# Shaping an antibody against a DUF952 protein

The surface that this antibody Fv covers on a DUF952 domain-containing protein from *Lysobacter* comprises a helical face, neighbouring strands, a glycine- and arginine-rich loop and the C-terminal tail. All structures and binding outcomes here are computed rather than measured.

Target: MSTPTTQADVTRPDTVYHFADPADWAHAQAAGAYAPDALHRDGFLHCATQAQLAGVVERHQRGRGARVLLTLDAAALGDALRYDWSERSGDHFPHVYGPIPLSAVGSAEPFLAPA

Starting binder: VH: EVQLVESGGGLVQPGGSLRLSCAASGFTFKLYAMNWVRQAPGKGLEWVGEIYTVVGISTTHYAESVKGRFTISRDDSKNSLYLQMNSLKTEDTAVYYCARFPAVVPYIFFNIDYSDPWGQGTTVTVSS VL: DIVMTQTPLSLSVTPGQPASISCKSSQSLVDSDGYTYLNWVLQKPGQSPQRLIYEASNRDSGVPDRFSGSGSGTDFTLKISRVEAEDVGVYYCMQLFSYATFGQGTKLEIK

Backbone model:
């Protein structure tokens, strides 16, 4: 079993961020919660802190065109929000284990990924 | 109408410094990555670098030929892009363009301008 | 850095005749979603560069249908079916797969 110490040692900002596919976000607004196929495939949704955003853009978003940047209220995500170690990045990243309710979304704004 | 207007070019000696500006209008400047491209006399186009911002954090990348000497910055409240050029060399002599390059914007649910505007350019001459 | 190689570097064409410009990249410009990050840019004499073709084959707004782009992966071609006087200038291929780089340019002149 993972130890609570890993979770307790991580800085936990009030806001975390998620890059959503525009079509998945449009569907979520109609459905009342954000639960793209990746949630079912991976068991969680990848998020980032503000400080991690530039790295996520360079590794995962570059060349993807228009995305929706979701601002998420960590308190509203509650126990579903966990910080997991990434061996490849050498850092703890916020993951959401479950659908994101629309009430946890503070904003949804376009982001134009660089080439 | 989307416009980009460069300024700040001039004559400078080797080892000197110069700051270029690019005034943008007609689009939501903060959403776009911005680029500098230069063209030496009689030569082709050379990418200089880029800047983009995500949630208040700006990220820059530079061509190897200018790393450590040039700095790109932006002021989104003024719709302005800047290029600070230090330790200038004669091979930095060129017309400098600011440009907006959308990579791929396939989705139409955003009202996003897909044009690829370039400014008119500003001339930098580095010579004794 | 992705190197873009254009051939020829110069073309002299009789009006009404076709022209063809080749561009090769040092690595594939196609991503996992199938998008091709290759543009063609024209710089007419005394003017700033302007986009002509995006995503290898799509003409920009206002570009005559005598211009066509083709190719995939690493090999790309721009064709002008019938060259007109206003087509003079320097043509650049430009990759946007990883930052931006340009080919050397192909100068088109009228004989």
């Amino acid at each position: 079993m993972s130890t609570p110490t890993t979770q307790a040692d991580v800085t936990r900002p009030d806001t975390v961020y998620h890059f959503a596919d525009p079509a998945d976000w449009a569907h979520a607004q109609a459905a009342g919660a954000y639960a793209p196929d990746a949630l079912h495939r991976d068991g969680f949704l990848h998020c980032a802190t503000q400080a991690q955003l530039a790295g996520v853009v360079e590794r995962h978003q570059r060349g993807r065109g228009a995305r929706v940047l979701l601002t998420l209220d960590a308190a509203a995500l509650g126990d579903a929000l966990r910080y997991d170690w990434s061996e490849r990045s050498g850092d703890h990243f916020p993951h959401v284990y479950g659908p994101i309710p629309l009430s946890a979304v503070g904003s949804a704004e376009p982001f134009l990924a660089p080439a | 109408e989307v416009q980009l207007v460069e300024s700040g070019g001039g004559l400078v000696q080797p080892g000197g410094s110069l700051r270029l500006s690019c005034a943008a209008s007609g689009f939501t400047f903060k959403l776009y990555a911005m680029n500098w491209v230069r063209q030496a006399p009689g030569k082709g186009l050379e990418w200089v670098g880029e800047i983009y911002t995500v949630v208040g954090i700006s990220t820059t990348h530079y061509a190897e030929s200018v790393k450590g000497r040039f700095t790109i910055s932006r002021d989104d409240s003024k719709n302005s892009l800047y290029l600070q050029m230090n330790s200038l060399k004669t091979e930095d002599t060129a017309v400098y363009y600011c440009a907006r390059f959308p990579a791929v914007v396939p989705y139409i649910f955003f009202n996003i301008d897909y044009s690829d505007p370039w400014g008119q350019g500003t001339t930098v001459t580095v010579s004794s | 850095d992705i190197v873009m190689t254009q051939t020829p570097l110069s073309l002299s064409v009789t009006p009404g005749q076709p022209a063809s410009i080749s561009c090769k990249s040092s690595q594939s410009l196609v991503d996992s979603d199938g998008y091709t990050y290759l543009n063609w840019v024209l710089q007419k004499p005394g003017q700033s560069p302007q986009r002509l073709i995006y995503e290898a084959s799509n003409r920009d707004s206002g570009v005559p249908d005598r211009f066509s782009g083709s190719g995939s992966g690493t090999d790309f071609t721009l064709k002008i079916s019938r060259v007109e006087a206003e087509d003079v200038g320097v043509y650049y291929c430009m990759q946007l797969f990883s930052y931006a780089t340009f080919g050397q340019g192909t100068k088109l002149e009228i004989k």

Numbering is sequential along each chain. Binder residues are marked heavy or light, and unmarked residues belong to the target. Each candidate is compared with its parent, the best design so far.

## Candidate 1

Carrying heavy Val54→Phe / light Phe97→Leu, the binder is predicted to attach far less firmly. No reliable pose emerges. The parent's heavy Val54 rests against Leu53 and Phe111, whereas light Phe97 has no steady contact. An aromatic ring may overfill the valine's site, although neither change is tested alone.

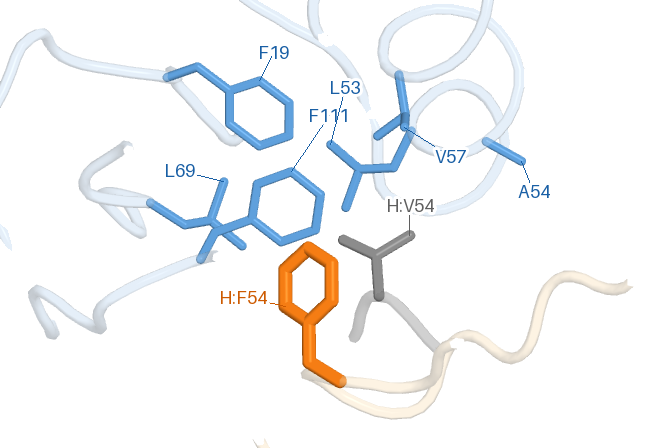
Heavy Val54→Phe near Leu53 and Phe111, with the old side chain gray, the new orange and target residues blue. The close-ups each come from a single predicted structure, whose polar contacts are dashed; the text goes by what most predictions agree on, which may be fewer bonds.

## Candidate 2

For heavy Phe109→Val / light Leu96→Val, the computed verdict is an improved binder. Heavy 109 keeps Pro22 but releases Val68, light 96 withdraws to the edge of Ala115, and heavy His61 gains a hydrogen bond to Arg62. Smaller side chains may let the interface settle differently. This becomes the parent.

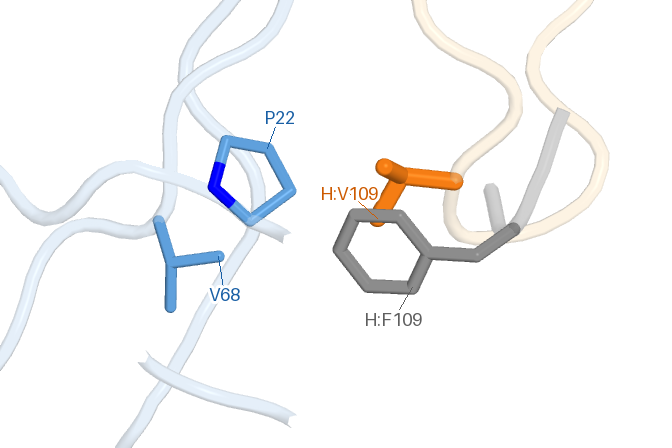
Heavy Phe109→Val near Pro22 and Val68.

## Candidate 3

Applied to this parent, heavy Val104→Arg / heavy Pro106→Glu is predicted to benefit binding. The valine touches only Gly65, while the longer arginine lies along Gly63, Arg64 and Gly65. The glutamate grazes residues 64–66, where proline has no steady contact. Flexible polar side chains plausibly suit this loop.

Elsewhere, heavy His61 gains a hydrogen bond to Glu58 and heavy Ala103 meets Ala115, though heavy Tyr107 leaves Pro22 and light Asp33 loses its salt bridge to Arg64. Both changes carry forward.

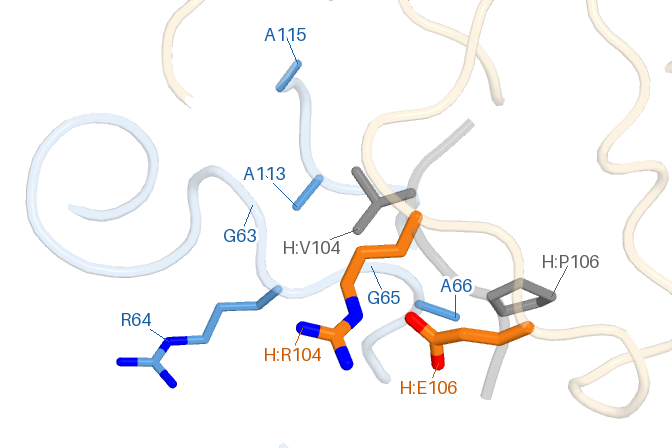
Heavy Val104→Arg / heavy Pro106→Glu near Gly63, Arg64, Gly65 and Ala66.

## Candidate 4

The heavy Glu106→Asn / light Tyr99→Phe form is expected to grip about as tightly as the parent. The asparagine hydrogen-bonds to the Arg64 backbone. Light 99 still leans on Arg62 but loses its backbone hydrogen bond with Ala115. Gain and loss may cancel, and the parent stays.

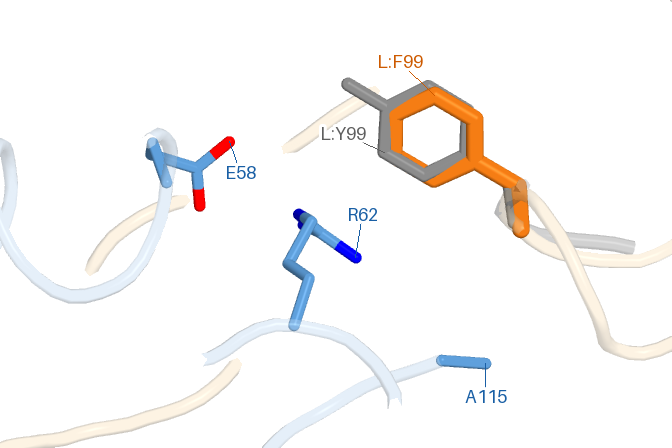
Light Tyr99→Phe near Glu58, Arg62 and Ala115.

## Candidate 5

After heavy Ala33→Met / heavy Ile57→Gln, predicted affinity is reduced. Methionine makes fuller contact with Pro114, but glutamine only skims Gln50, against which isoleucine packs. Heavy Arg104 also releases Gly63 and Arg64, and light Tyr99 loses its bond to Ala115. Either looser helix packing or added bulk could be responsible.

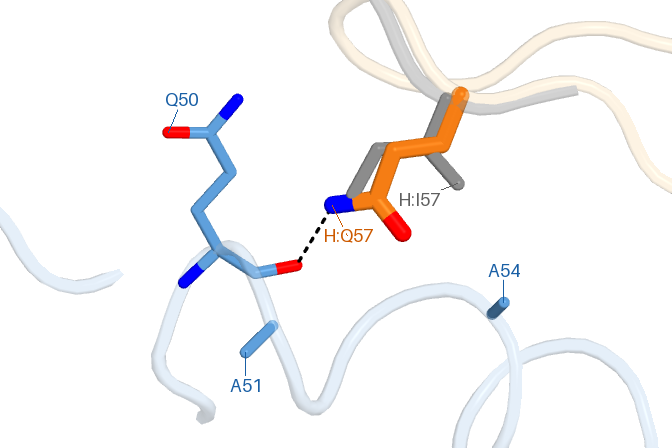
Heavy Ile57→Gln near Gln50, Ala51 and Ala54.

## Candidate 6

In the model, heavy Arg104→Lys / heavy Tyr114→Phe appears to compromise binding. Lysine retains Gly65 but not Gly63 or Arg64, and heavy 114 loses a faint contact with Ala66. Charge is conserved, so the cost may lie in losing arginine's broad guanidinium group or tyrosine's hydroxyl.

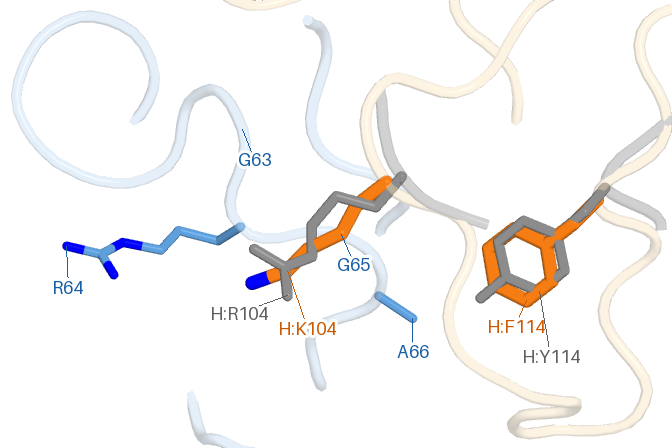
Heavy Arg104→Lys / heavy Tyr114→Phe near Gly63, Arg64, Gly65 and Ala66.

## Candidate 7

Carrying heavy Leu31→Lys / heavy Ala103→Phe / light Tyr35→Lys, the binder is predicted to attach far less firmly. Heavy 31 leaves Pro110 and merely brushes Leu112, heavy 103 loses Ala115, and light 35 has no steady contact either way. Light-chain hydrogen bonds to Gly63 and Ala115 vanish, although heavy Arg104 gains one to Gly63. Charge on a nonpolar patch and bulk beside the tail are both plausible causes.

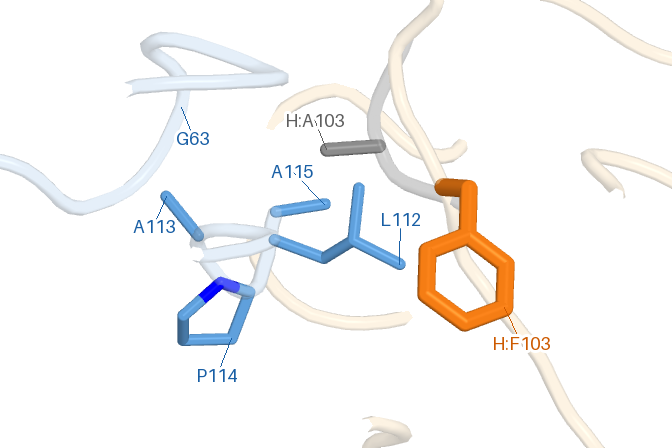
Heavy Ala103→Phe near Leu112, Pro114 and Ala115.

## Candidate 8

For heavy Tyr52→Arg / heavy Val55→Asn, the computed verdict is a severely impaired binder, with no dependable pose. In the parent, the tyrosine covers Val57, Phe111 and Pro114 and hydrogen-bonds to Glu58. The valine nestles against Tyr17, Gln50 and Leu53. Strongly polar replacements probably match this largely hydrophobic surface poorly.

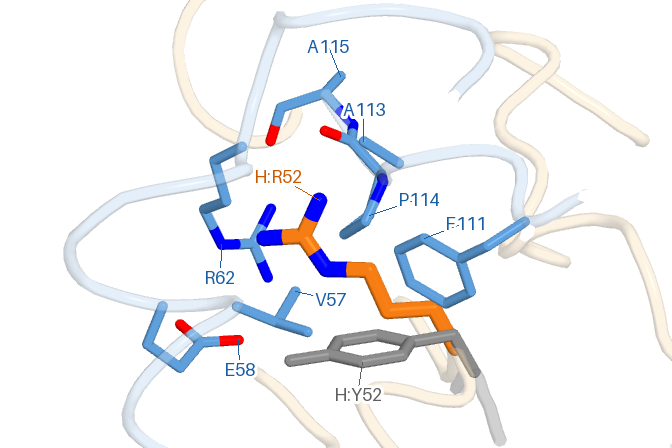
Heavy Tyr52→Arg, laid onto the parent's pose, near Val57, Glu58, Phe111 and Pro114.

## Candidate 9

Applied to the parent, heavy Phe110→Arg / light Val96→Ala is predicted to be highly detrimental. The phenylalanine bridges Pro22, Val68 and Pro110, whereas arginine finds no steady partner, and heavy Val109 also leaves Pro22. Light 96 grazes Ala115 in both designs, so losing the aromatic ring is the likelier cause.

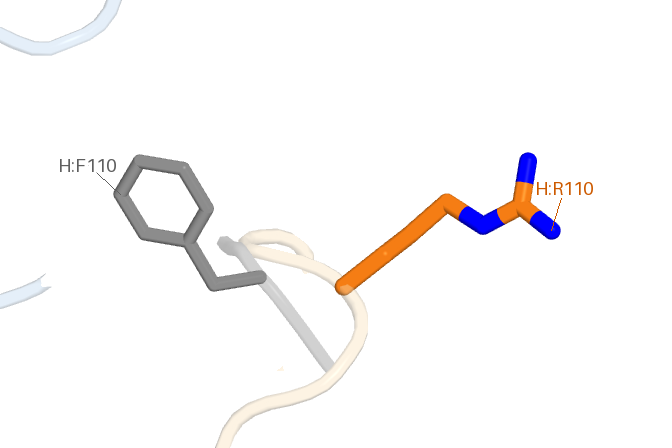
Heavy Phe110→Arg, with the parent laid onto the candidate's pose.

## Candidate 10

The heavy Ala33→Val / heavy Pro102→Val / light Val96→Leu form is expected to grip more tightly. Marginal contacts become packing for heavy 33 at Pro114 and light 96 at Ala115. Heavy 102 has no steady contact before or after, though removing proline could relax its loop.

Heavy Leu31 also gains Phe111, and heavy Glu50 no longer sits close to the like-charged Glu58. Better tail packing and less repulsion may outweigh two losses: heavy Arg104's contact with Gly63 and light Tyr99's bond to Ala115. This becomes the parent.

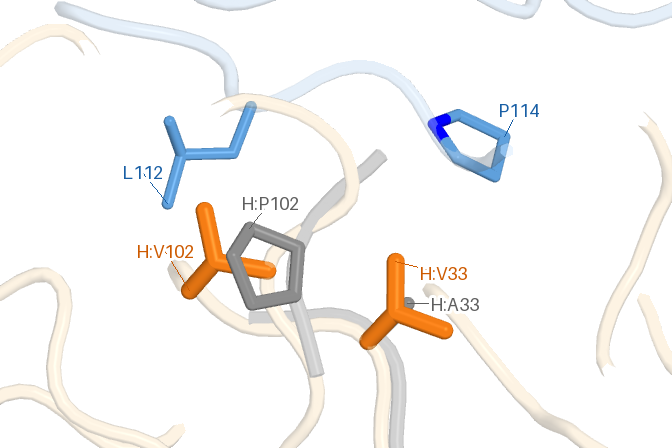
Heavy Ala33→Val / heavy Pro102→Val near Leu112 and Pro114.

## Candidate 11

After heavy Val33→Ala / light Tyr99→Phe, predicted affinity is essentially unchanged, and the parent stays. Alanine still reaches Pro114, suggesting that valine is not essential there. Light 99 keeps Arg62 and regains its backbone bond to Ala115, perhaps offsetting heavy Glu50's renewed approach to Glu58.

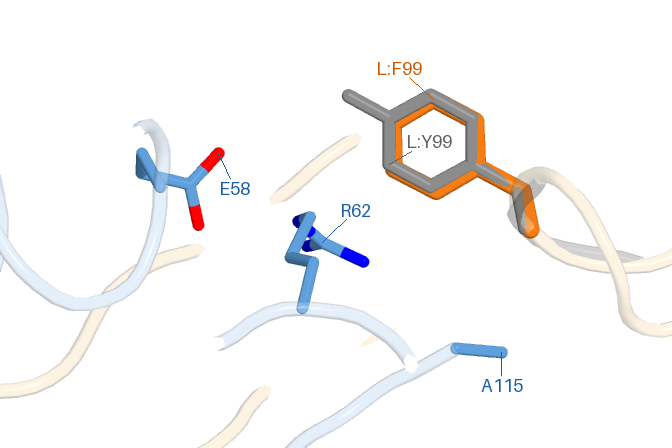
Light Tyr99→Phe beside Glu58, Arg62 and Ala115.

## Candidate 12

In the model, heavy Leu31→Phe / heavy Ile57→Phe appears to compromise binding. Heavy 31 keeps Pro110 but trades packing against Phe111 and Leu112 for contact with Glu109 and a backbone hydrogen bond to Leu112. Heavy 57 remains on Gln50. Leucine may follow this strand better than a flat ring does, though the second change could contribute.

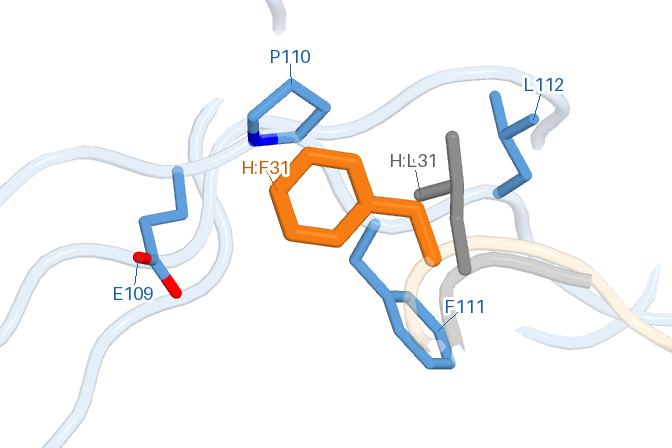
Heavy Leu31→Phe near Glu109, Pro110, Phe111 and Leu112.

## Candidate 13

Carrying light Asp31→Glu / light Tyr99→Phe, the binder is predicted to attach about as firmly, so the parent stays. Light 31 loses only a glancing contact with Gly63. Either ring at light 99 lies against Arg62, again suggesting that the hydroxyl is dispensable.

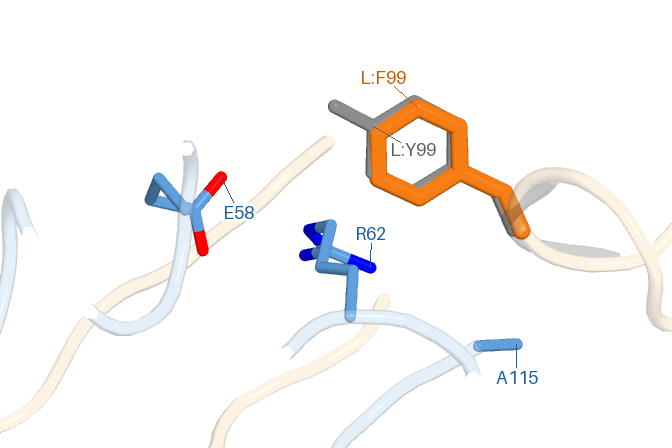
Light Tyr99→Phe with Glu58, Arg62 and Ala115.

## Candidate 14

For heavy Thr59→Val / heavy Arg104→Lys / light Leu96→Ile, the computed verdict is an equivalent binder, and the parent stays. Heavy 59 settles against Ala54 and Glu58 and heavy Val54 gains Val57, while light 96 loosens from Ala115. This parent's heavy Arg104 packs only against Gly65, which lysine also reaches, possibly explaining the contrast with candidate 6.

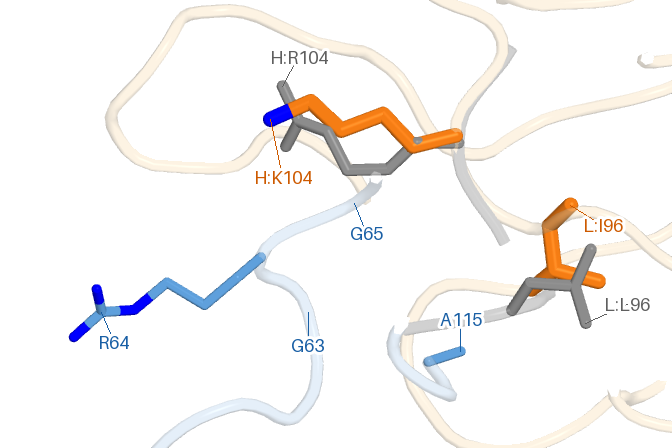
Heavy Arg104→Lys / light Leu96→Ile near Gly65 and Ala115.

## Candidate 15

Applied to the parent, heavy Tyr32→Met / heavy Glu50→Thr is predicted to be highly detrimental. The complex has no trustworthy pose. The changes remove a ring that rests on Leu112 and a carboxylate that forms a salt bridge with Arg62, and either could be an anchor.

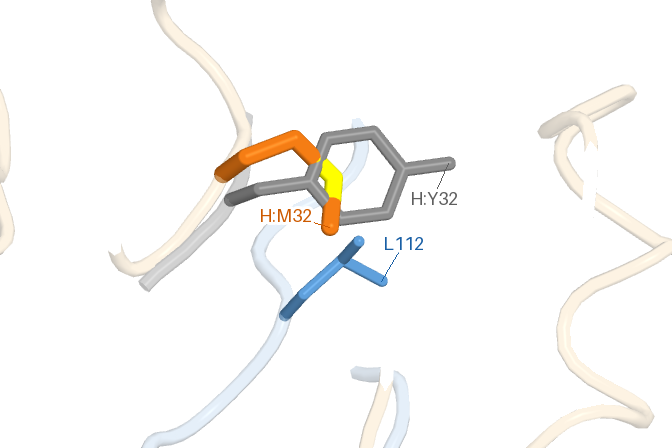
Heavy Tyr32→Met near Leu112.

## Candidate 16

The heavy Val33→Ala / heavy Arg104→Val form is expected to grip less tightly. Contacts with Pro114 and Gly65 persist, light Tyr37 adds packing against Gly63, and heavy Glu50 again approaches Glu58. Candidate 11 tolerates the same alanine and the same repulsion, which points toward heavy 104, although its contacts do not explain the loss.

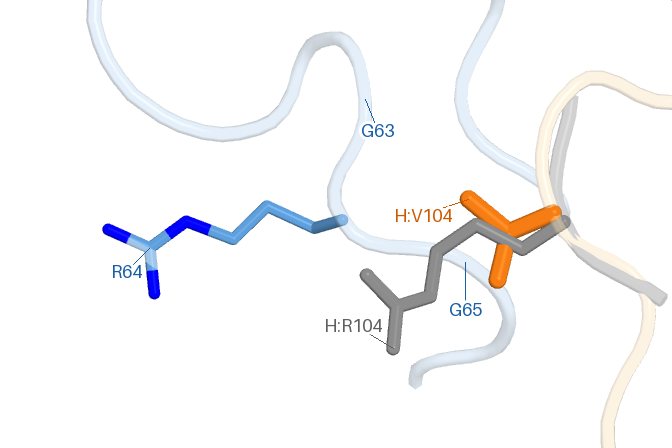
Heavy Arg104→Val near Gly63, Arg64 and Gly65.

## The resulting design

Candidate 10 is the best overall, with predicted binding far better than that of the starting design. It carries heavy Ala33→Val / Pro102→Val / Val104→Arg / Pro106→Glu / Phe109→Val, while light 96 is back to leucine.

Final binder: VH: EVQLVESGGGLVQPGGSLRLSCAASGFTFKLYVMNWVRQAPGKGLEWVGEIYTVVGISTTHYAESVKGRFTISRDDSKNSLYLQMNSLKTEDTAVYYCARFVARVEYIVFNIDYSDPWGQGTTVTVSS VL: DIVMTQTPLSLSVTPGQPASISCKSSQSLVDSDGYTYLNWVLQKPGQSPQRLIYEASNRDSGVPDRFSGSGSGTDFTLKISRVEAEDVGVYYCMQLFSYATFGQGTKLEIK

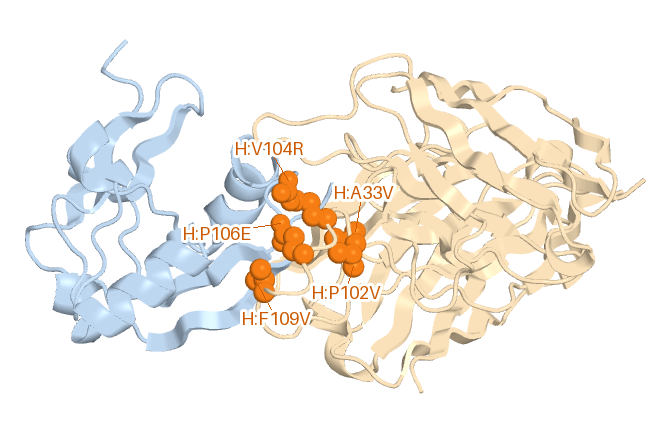
The final complex, with the target pale blue, the binder pale orange and side chains that differ from the start as orange spheres.

## What this target wants

The predictions favor a closely fitted hydrophobic core. Aromatic heavy Tyr52 and heavy Phe110 each bridge separate target segments, and heavy Tyr32 covers Leu112. Compact valines suit heavy 54 and 55 at the helix, while heavy Leu31, heavy Ala103 and light Leu96 follow the last strand and tail.

Around this core, they favor an acid at heavy 50 facing Arg62, hydrogen bonding from heavy His61, and a long basic side chain at heavy 104 with a polar one at heavy 106. Light 99 accepts tyrosine or phenylalanine.

Because the changes come in groups, individual assignments remain inferences. The predictions nevertheless argue against positive charge at heavy 31, 52 or 110, bulky rings at heavy 31, 54 or 103, and giving up the Arg62 salt bridge.